# Changing a minibinder against UPF0301 protein COA90_02685

The target is UPF0301 protein COA90_02685, from Pseudomonadota.

Target sequence: MVTNSPSSLQHHFLIAMPALDNSIFHRSVVYVCEHDEQGAMGIIVNKPTKVMLKELLDHLEIDNPSSKPQSIPVLFGGPVHQDQGLVIHNHSDDNWRTSLTLSHNIALTTSTDILEKIGSEQGPKKSLVTLGYAGWDSGQLEQEIADNSWLIVEADDDIIFNTPADERWHAAAELLGFDINLMPDIVGHA

Starting binder sequence: SEIKGYEFKDKYGNDVSIAILPKKGLAIASYEAKNLTADEIEKEIRKELRKIAKELGLEVVSVTLFYVDKDGKADQLDFEVYANEEN

Predicted complex (target, then binder):
Amino acid sequence: MVTNSPSSLQHHFLIAMPALDNSIFHRSVVYVCEHDEQGAMGIIVNKPTKVMLKELLDHLEIDNPSSKPQSIPVLFGGPVHQDQGLVIHNHSDDNWRTSLTLSHNIALTTSTDILEKIGSEQGPKKSLVTLGYAGWDSGQLEQEIADNSWLIVEADDDIIFNTPADERWHAAAELLGFDINLMPDIVGHA
Amino acid sequence: SEIKGYEFKDKYGNDVSIAILPKKGLAIASYEAKNLTADEIEKEIRKELRKIAKELGLEVVSVTLFYVDKDGKADQLDFEVYANEEN
């Protein structure tokens, strides 16, 4: 039985367990952006693509004078609306056109104005750029948690912004006190 | 100059999602097809992307594909699709 919390899972990581090895969420870390009685929305934060932000900017004809987009990968955020760009970034006093505060330190922006500034002094100091997201229907996430498909931990800014993508799963699991040397089956041991 | 989104079902009812940056010839795809082998999944995606590439006037599309196959294997493949390839 899943105990209802008075707060949503917003600003939490979902850490994919072996029950999800046969799904698109295999070894994923999902950052939960919305969670209520109508369902949930989250973004996979550990699956980079070969698309670099510079290539996305060029395609969108967005001028950005910084060279940093050449080395910033675009991530696969999930299978829903893969044509939707989503930027997870540090929260600040900036007024991005379409932005949602997720914690005191993190915001989600879907408008293209932020893309003009990534890597510059006027842009976010820390960001992830993704295409697409993951969605859960009403009650679906709660059922998957009850089925032990996900471990849950409050999200950590350092894991989102400063940890290499291929290390994020282990780093998130370590927030729960897991010793990865004792749990090889979770990290892909056959 | 927009990201082109394609969401459809294959002939077996499996969901396919493709996003393309036409000006860069770059695509991201997801395809969960637990009734197909990985080879069949790649073949189907190549077929759809050849059609899309021709429609968009692209010679080649570089693809990142996230898939799940009939054996429950979930993986990522990176490859190129040429508009005029046979497969």
């Amino acid at each position: 039985m899943v105990t209802n919390s008075p707060s949503s899972l917003q600003h939490h990581f979902l850490i994919a367990m072996p029950a999800l090895d046969n799904s698109i969420f295999h070894r994923s870390v999902v950052y939960v952006c919305e969670h209520d009685e109508q369902g949930a929305m989250g973004i996979i934060v550990n699956k980079p693509t070969k698309v670099m932000l510079k290539e996305l900017l060029d395609h969108l004809e967005i001028d950005n004078p910084s060279s940093k987009p050449q080395s910033i990968p675009v991530l696969f955020g999930g299978p829903v609306h893969q044509d939707q760009g989503l930027v997870i970034h540090n929260h600040s006093d900036d007024n991005w056109r379409t932005s949602l505060t997720l914690s005191h330190n993190i915001a989600l922006t879907t408008s293209t104005d932020i893309l003009e500034k990534i890597g510059s002094e006027q842009g976010p100091k820390k960001s992830l750029v993704t295409l697409g997201y993951a969605g859960w229907d009403s009650g679906q996430l709660e059922q998957e948690i009850a089925d032990n498909s996900w471990l849950i931990v409050e999200a950590d800014d350092d894991i989102i912004f400063n940890t290499p993508a291929d290390e994020r799963w282990h780093a998130a699991a370590e927030l729960l006190g897991f010793d990865i040397n004792l749990m090889p089956d979770i990290v892909g041991h056959a | 100059s927009e990201i082109k989104g394609y969401e459809f079902k294959d002939k077996y009812g499996n969901d396919v999602s493709i996003a393309i940056l036409p000006k860069k010839g770059l695509a991201i795809a997801s395809y969960e097809a637990k009734n197909l082998t990985a080879d069949e999944i790649e073949k189907e995606i190549r077929k759809e992307l050849r059609k899309i590439a021709k429609e968009l006037g692209l010679e080649v599309v570089s693809v990142t594909l996230f898939y799940v196959d009939k054996d429950g294997k979930a993986d990522q493949l990176d490859f190129e699709v040429y508009a005029n390839e046979e497969n």

All structures and outcomes described here are a model's predictions, and none has been checked by measurement.

## Trial 1: Leu21Gln and Pro22Arg

What happens when binder Leu21, in strand 2, becomes glutamine and the loop residue Pro22 becomes arginine?

Prediction: By the model, this variant is far less likely to bind than the starting design, which remains the reference. Leu21 rests against target Leu56 and His59, and Pro22 also meets His59. With both replaced, the binder cannot be placed reliably. Polar side chains may suit this patch poorly, but neither change can be blamed alone.

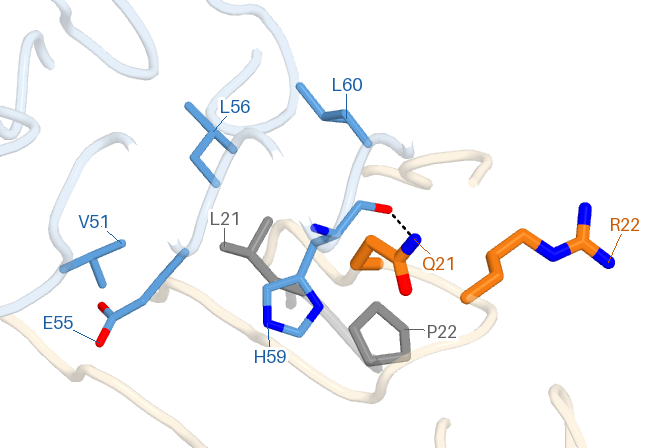
Leu21Gln and Pro22Arg, with old side chains in gray, new ones in orange and target residues, including Leu56 and His59, in blue. The close-ups each come from a single predicted structure, whose polar contacts are dashed; the text counts only contacts that most of the models share.

## Trial 2: Leu21Phe

What if binder Leu21 becomes phenylalanine?

Prediction: The model makes binding less likely, so leucine stays. Its fit against target Leu56 and His59 gives way to an uncertain arrangement of the complex. Phenylalanine is also hydrophobic but is larger and flatter, suggesting that shape matters here too.

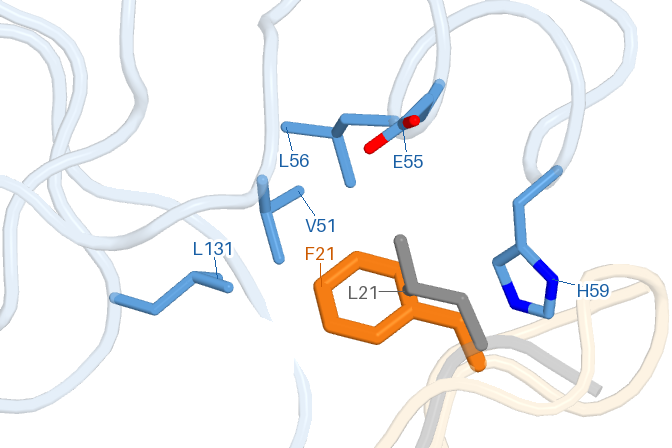
Leu21Phe beside target Val51, Leu56, His59 and Leu131.

## Trial 3: Gln76Arg

How does the binder fare with arginine replacing Gln76 in strand 5?

Prediction: It is more likely to bind, by the model, and becomes the reference. Glutamine only grazes target Pro48, whereas arginine hydrogen-bonds to that residue's backbone and lies against target Thr49. Its longer reach and hydrogen-bond donors plausibly suit a carbonyl in this loop. Meanwhile, binder Thr64 gains a hydrogen bond to the backbone of target Lys50, and binder Phe66 loses touch with target Ile24.

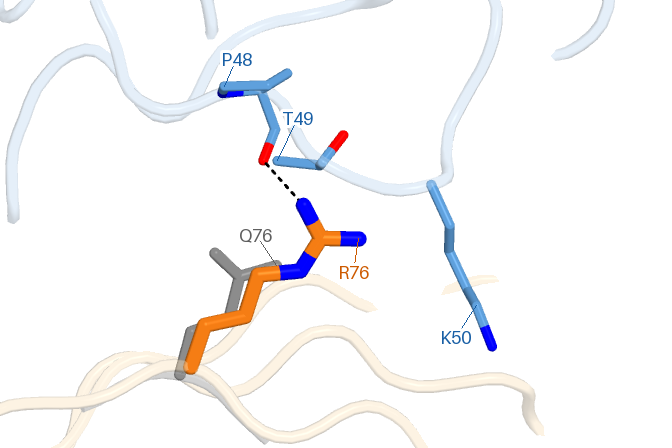
Gln76Arg beside target Pro48, Thr49 and Lys50.

## Trial 4: Thr64Ser

What follows from exchanging Thr64, in the binder's strand 4, for serine?

Prediction: Binding becomes more likely in the model, and Ser64 joins Arg76 in the reference. Both threonine and serine touch target Thr49 and hydrogen-bond to the backbone of target Lys50. The differences lie elsewhere: binder Ile28 now reaches target Leu131, and binder Ser62 meets Lys50. Removing a methyl group may let the surfaces settle closer together.

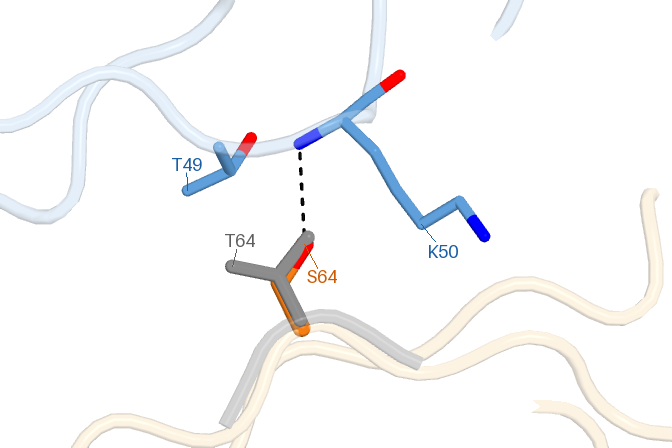
Thr64Ser with target Thr49 and Lys50.

## Trial 5: Val68Ile

How does isoleucine compare with valine at binder position 68, further along strand 4?

Prediction: The model finds this design far less likely to bind, and Val68 is retained. Valine nestles against the target loop at Asn22, Ser23 and Ile24. Isoleucine loses Ile24, and binder Ser62 parts from target Lys50. The site may be too snug for even one extra carbon.

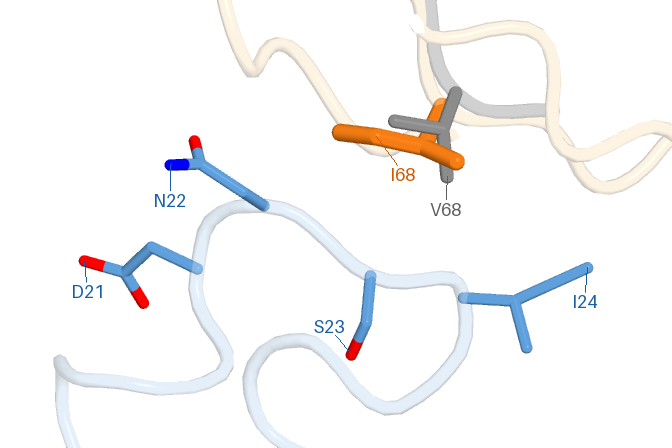
Val68Ile at the target loop from Asp21 to Ile24.

## Trial 6: Ser62Glu and Arg76Gln

What if binder Ser62, in strand 4, becomes glutamate while Arg76 returns to glutamine?

Prediction: The pair leaves the binder less likely to bind, by the model, and is not kept. Ser62 touches target Lys50, but glutamate finds no lasting partner despite its complementary charge. Gln76 gives up arginine's hydrogen bond to the backbone of target Pro48 and its contact with target Thr49. Trial 3 suggests that this reversal contributes, while the share of Ser62Glu is unknown.

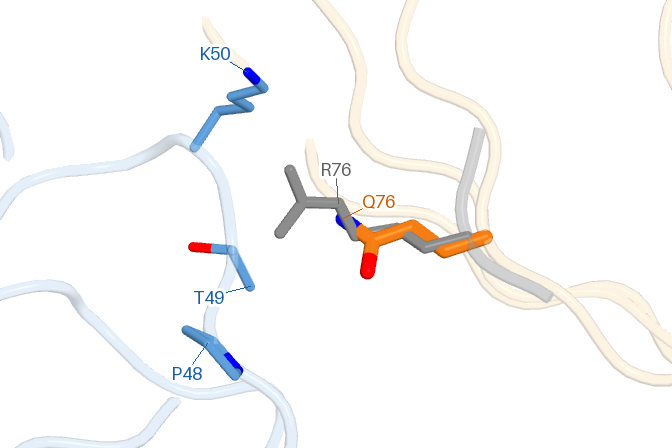
Arg76Gln beside target Pro48, Thr49 and Lys50.

## Trial 7: Ile52Lys and Ala74Ser

What comes of replacing Ile52, in the binder's helix, with lysine and Ala74, in strand 5, with serine?

Prediction: This design is more likely to bind, according to the model, and both changes enter the reference. Position 52 has no persistent contact with the target before or after. Ser74 preserves alanine's contact with target His26 and adds a hydrogen bond to the backbone of target Ser23. The new hydroxyl offers a plausible explanation, though an indirect effect of Lys52 cannot be excluded.

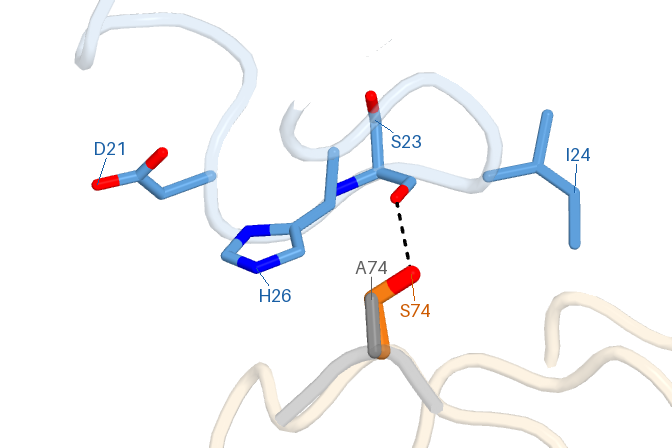
Ala74Ser near target Asp21, Ser23, Ile24 and His26.

## Trial 8: Phe66Asn

What does asparagine do in place of Phe66, in the binder's strand 4?

Prediction: It makes binding far less likely in the model, so the reference stands. The phenylalanine ring spans target Lys47, Thr49 and Phe76, while asparagine reaches only Phe76. Nearby, binder Ile28 leaves target Val51 and trades its backbone hydrogen bond to target Gln82 for simple contact. A short polar side chain probably cannot cover the surface that the ring does.

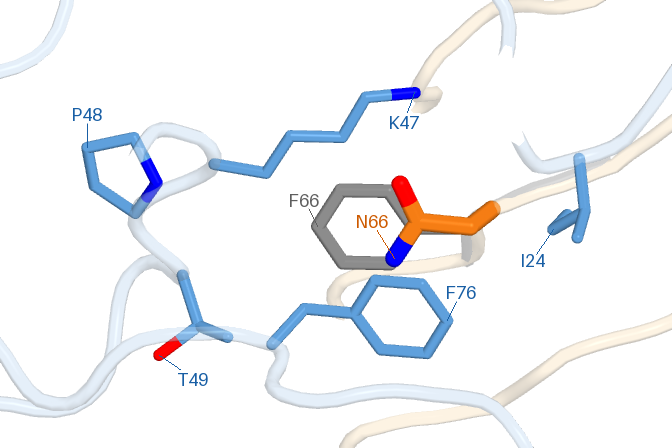
Phe66Asn among target Lys47, Thr49 and Phe76.

## Trial 9: Ile28Gln and Gly72Leu

What is the effect of glutamine at binder Ile28, in strand 3, together with leucine at Gly72, in strand 5?

Prediction: By the model, the variant is far less likely to bind, and neither change is carried forward. Ile28 sits against target Thr49, Val51 and Leu131, with its backbone hydrogen-bonded to Gln82. Gly72 only brushes target Asp21 and Asn22. The variant has no dependable placement, so a polar group in a hydrophobic site and crowding by leucine both remain possible causes.

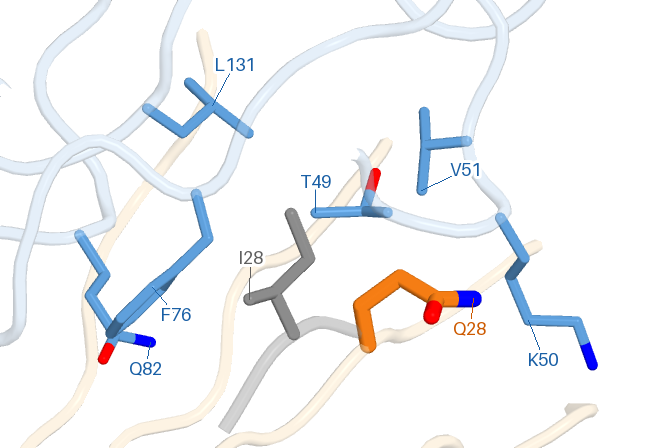
Ile28Gln, overlaid on the reference's pose, among target Thr49, Val51, Gln82 and Leu131.

## Trial 10: Glu2Tyr

What if Glu2, in the binder's opening loop, becomes tyrosine?

Prediction: The model rates binding far less likely, and Glu2 stays. Either residue hydrogen-bonds to target His59 through its own backbone, so the contacts do not explain the drop.

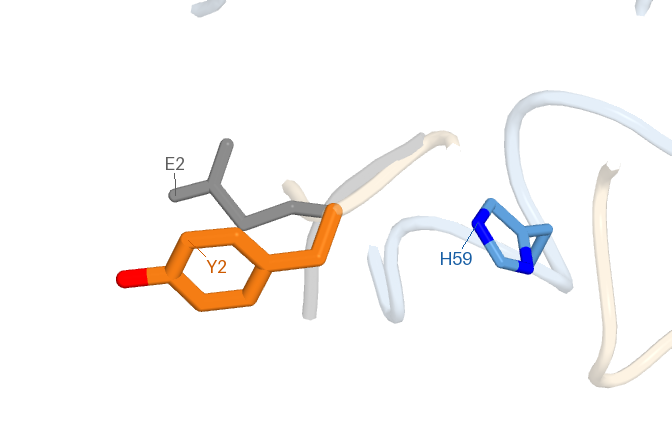
Glu2Tyr next to target His59.

## Trial 11: Glu7Leu

How does the binder respond to leucine in place of Glu7, in strand 1?

Prediction: It is far less likely to bind, by the model, leaving the reference unchanged. Glutamate hydrogen-bonds to the backbone of target His81. Leucine's side chain cannot form that bond and makes no stable contact in its place. Binder Ser17 also loses contact with target Gln82, and binder Lys23 no longer lies against target Glu61. Glu7 may act as a polar anchor for this edge of the sheet.

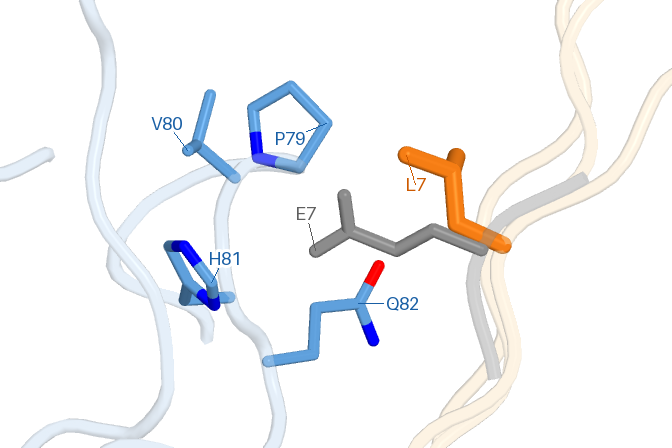
Glu7Leu at the target loop from Pro79 to Gln82.

## Trial 12: Ile28Ala

What happens when binder Ile28 alone is changed, this time to alanine?

Prediction: Binding is far less likely in the model, so isoleucine is kept. Alanine loses target Val51 and Leu131 and only skims Thr49 and Gln82. Binder Ser30 also loses its hydrogen bond to Gln82, though it now touches target Ile24. This single change suggests that position 28 needs hydrophobic bulk to fill the space between target residues.

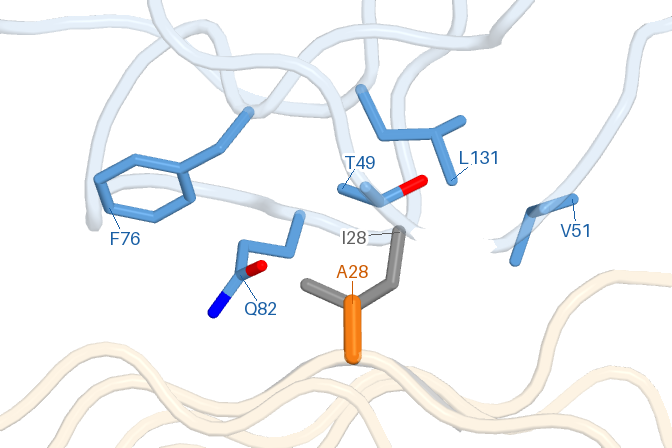
Ile28Ala among target Thr49, Val51, Gln82 and Leu131.

## Trial 13: Ser30Ile

What if Ser30, also in the binder's strand 3, becomes isoleucine?

Prediction: The design is far less likely to bind, by the model, and is set aside. Serine touches target Phe76 and hydrogen-bonds to Gln82. Isoleucine spreads across target Ile24, Phe76, Pro79 and Gln82 but lacks that bond. Binder Glu7 and Ser17 lose their hydrogen bonds to the target backbone at His81 and Pro79, although binder Ser1 and Glu32 gain others. The extra bulk may push that target loop away from its polar partners.

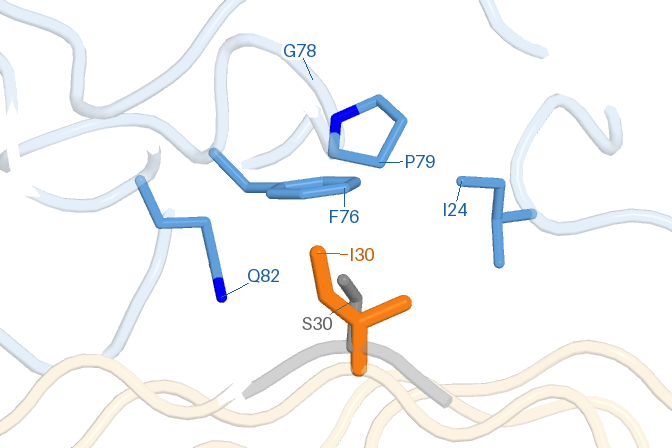
Ser30Ile among target Ile24, Phe76, Pro79 and Gln82.

## Trial 14: Ser1Glu and Asp78Asn

What results when the binder's terminal Ser1 becomes glutamate and Asp78, in strand 5, becomes asparagine?

Prediction: Together they make binding far less likely in the model, and neither is adopted. Position 1 remains in only glancing contact with the target, and position 78 still lies against target Lys50. Target Gln82 loses its contact with binder Ser17 and its hydrogen bond to the backbone of binder Ile28. Removing a negative charge beside Lys50 could matter, but the trial does not separate the changes.

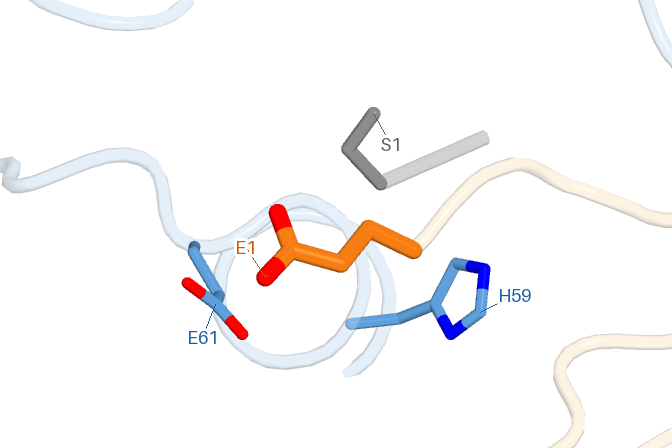
Ser1Glu near target His59 and Glu61.

## Trial 15: Val63Asp and Phe66Arg

How does the binder fare with aspartate for Val63 and arginine for Phe66, both in strand 4?

Prediction: The model judges it far less likely to bind, and the reference holds. Val63 has only marginal contact with target Lys50, whereas Phe66 covers target Lys47, Thr49 and Phe76. No reliable complex emerges for the variant. Losing the ring is a plausible cause, given trial 8, but aspartate also tends to suit strands poorly.

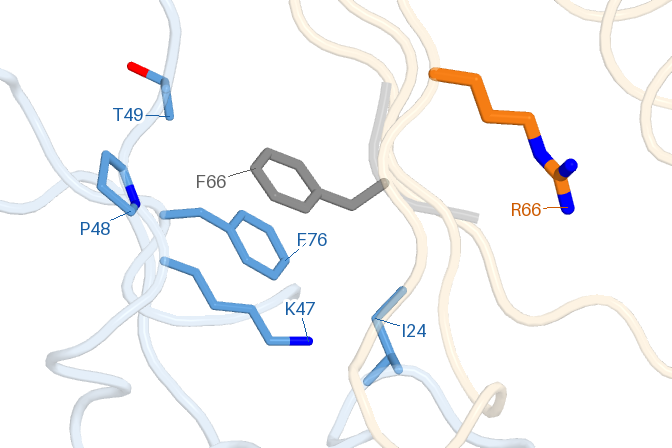
Phe66Arg, overlaid on the reference's pose, near target Lys47, Thr49 and Phe76.

## Trial 16: Ser17Gly

What if Ser17, in the binder's strand 2, becomes glycine?

Prediction: The variant is about as likely to bind as the reference, by the model, and Ser17 stays. Glycine gives up the hydrogen bond to the backbone of target Pro79 and hardly meets Gln82. Binder Ile28 loses target Val51 and exchanges its backbone bond to Gln82 for simple contact, while binder Glu32 gains a hydrogen bond to the backbone of target Ile24. The lost interactions may be dispensable or offset by the new ones.

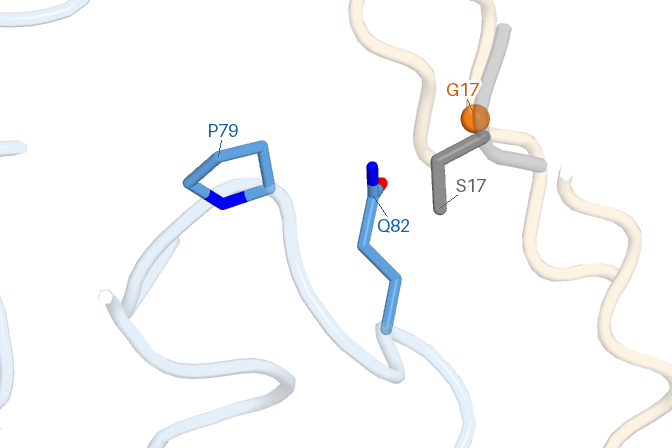
Ser17Gly with target Pro79 and Gln82.

## Trial 17: Ser74Asn

How does asparagine compare with serine at binder position 74?

Prediction: In the model, binding is about equally likely, so the reference keeps serine. Both residues rest against target His26, and the hydrogen bond to the target backbone moves from Ser23 to Asp21. This loop appears to offer a small polar side chain alternative partners.

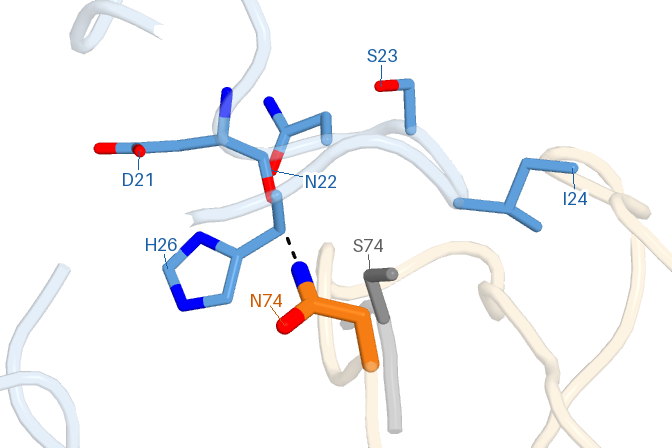
Ser74Asn near target Asp21, Ser23 and His26.

## Trial 18: Phe66Gln

What does glutamine do in place of binder Phe66?

Prediction: It leaves the design far less likely to bind, by the model, and is not kept. Like asparagine, it retains target Phe76 but loses Lys47 and Thr49. Binder Ile28 again loses target Val51 and its backbone bond to Gln82. Since Ser17Gly shifts Ile28 similarly at no evident cost, the missing ring seems the likelier cause.

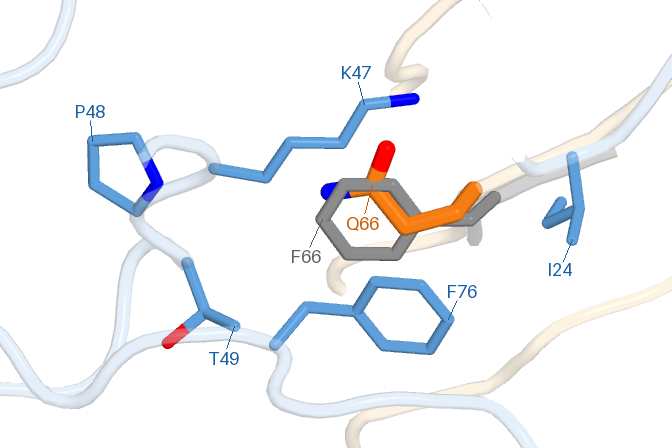
Phe66Gln among target Lys47, Thr49 and Phe76.

## The final design: Ile52Lys, Thr64Ser, Ala74Ser and Gln76Arg

The best design is the reference established in trial 7. By the model, it is far more likely to bind than the starting design, and its interface is predicted with confidence.

Final binder sequence: SEIKGYEFKDKYGNDVSIAILPKKGLAIASYEAKNLTADEIEKEIRKELRKKAKELGLEVVSVSLFYVDKDGKSDRLDFEVYANEEN

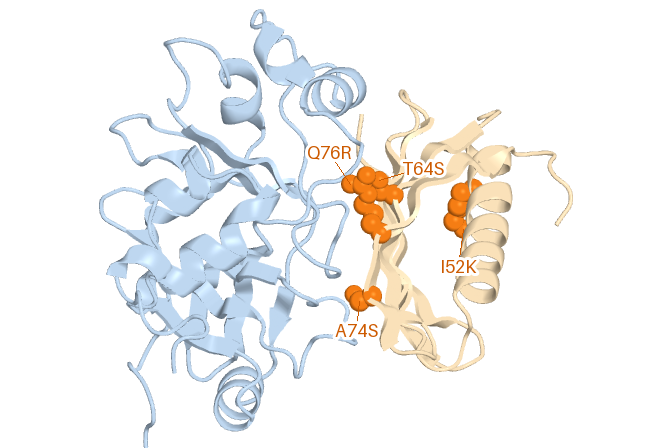
The final complex, with the target in pale blue, the binder in pale orange and side chains that differ from the start as orange spheres.

## What does this target want from a binder?

The predictions favor a sheet carrying closely fitted hydrophobic side chains: Leu21 against target Leu56 and His59, Ile28 against target Thr49, Val51 and Leu131, Phe66 across target Lys47, Thr49 and Phe76, and Val68 against the target loop from Asn22 to Ile24.

Around these, they favor polar side chains that hydrogen-bond to the backbone of target loops: binder Glu7 to His81, Ser64 to Lys50, Arg76 to Pro48 and, less certainly, serine or asparagine at position 74 to Ser23 or Asp21. They also favor keeping binder Ser30 small and polar beside target Gln82, and retaining binder Glu2, for reasons the contacts leave open.

The predictions argue against shrinking binder Ile28, making Phe66 polar, making Glu7 hydrophobic, or adding bulk at positions 21, 30 and 68. On this surface, a side chain that touches more of the target is not necessarily predicted to bind better.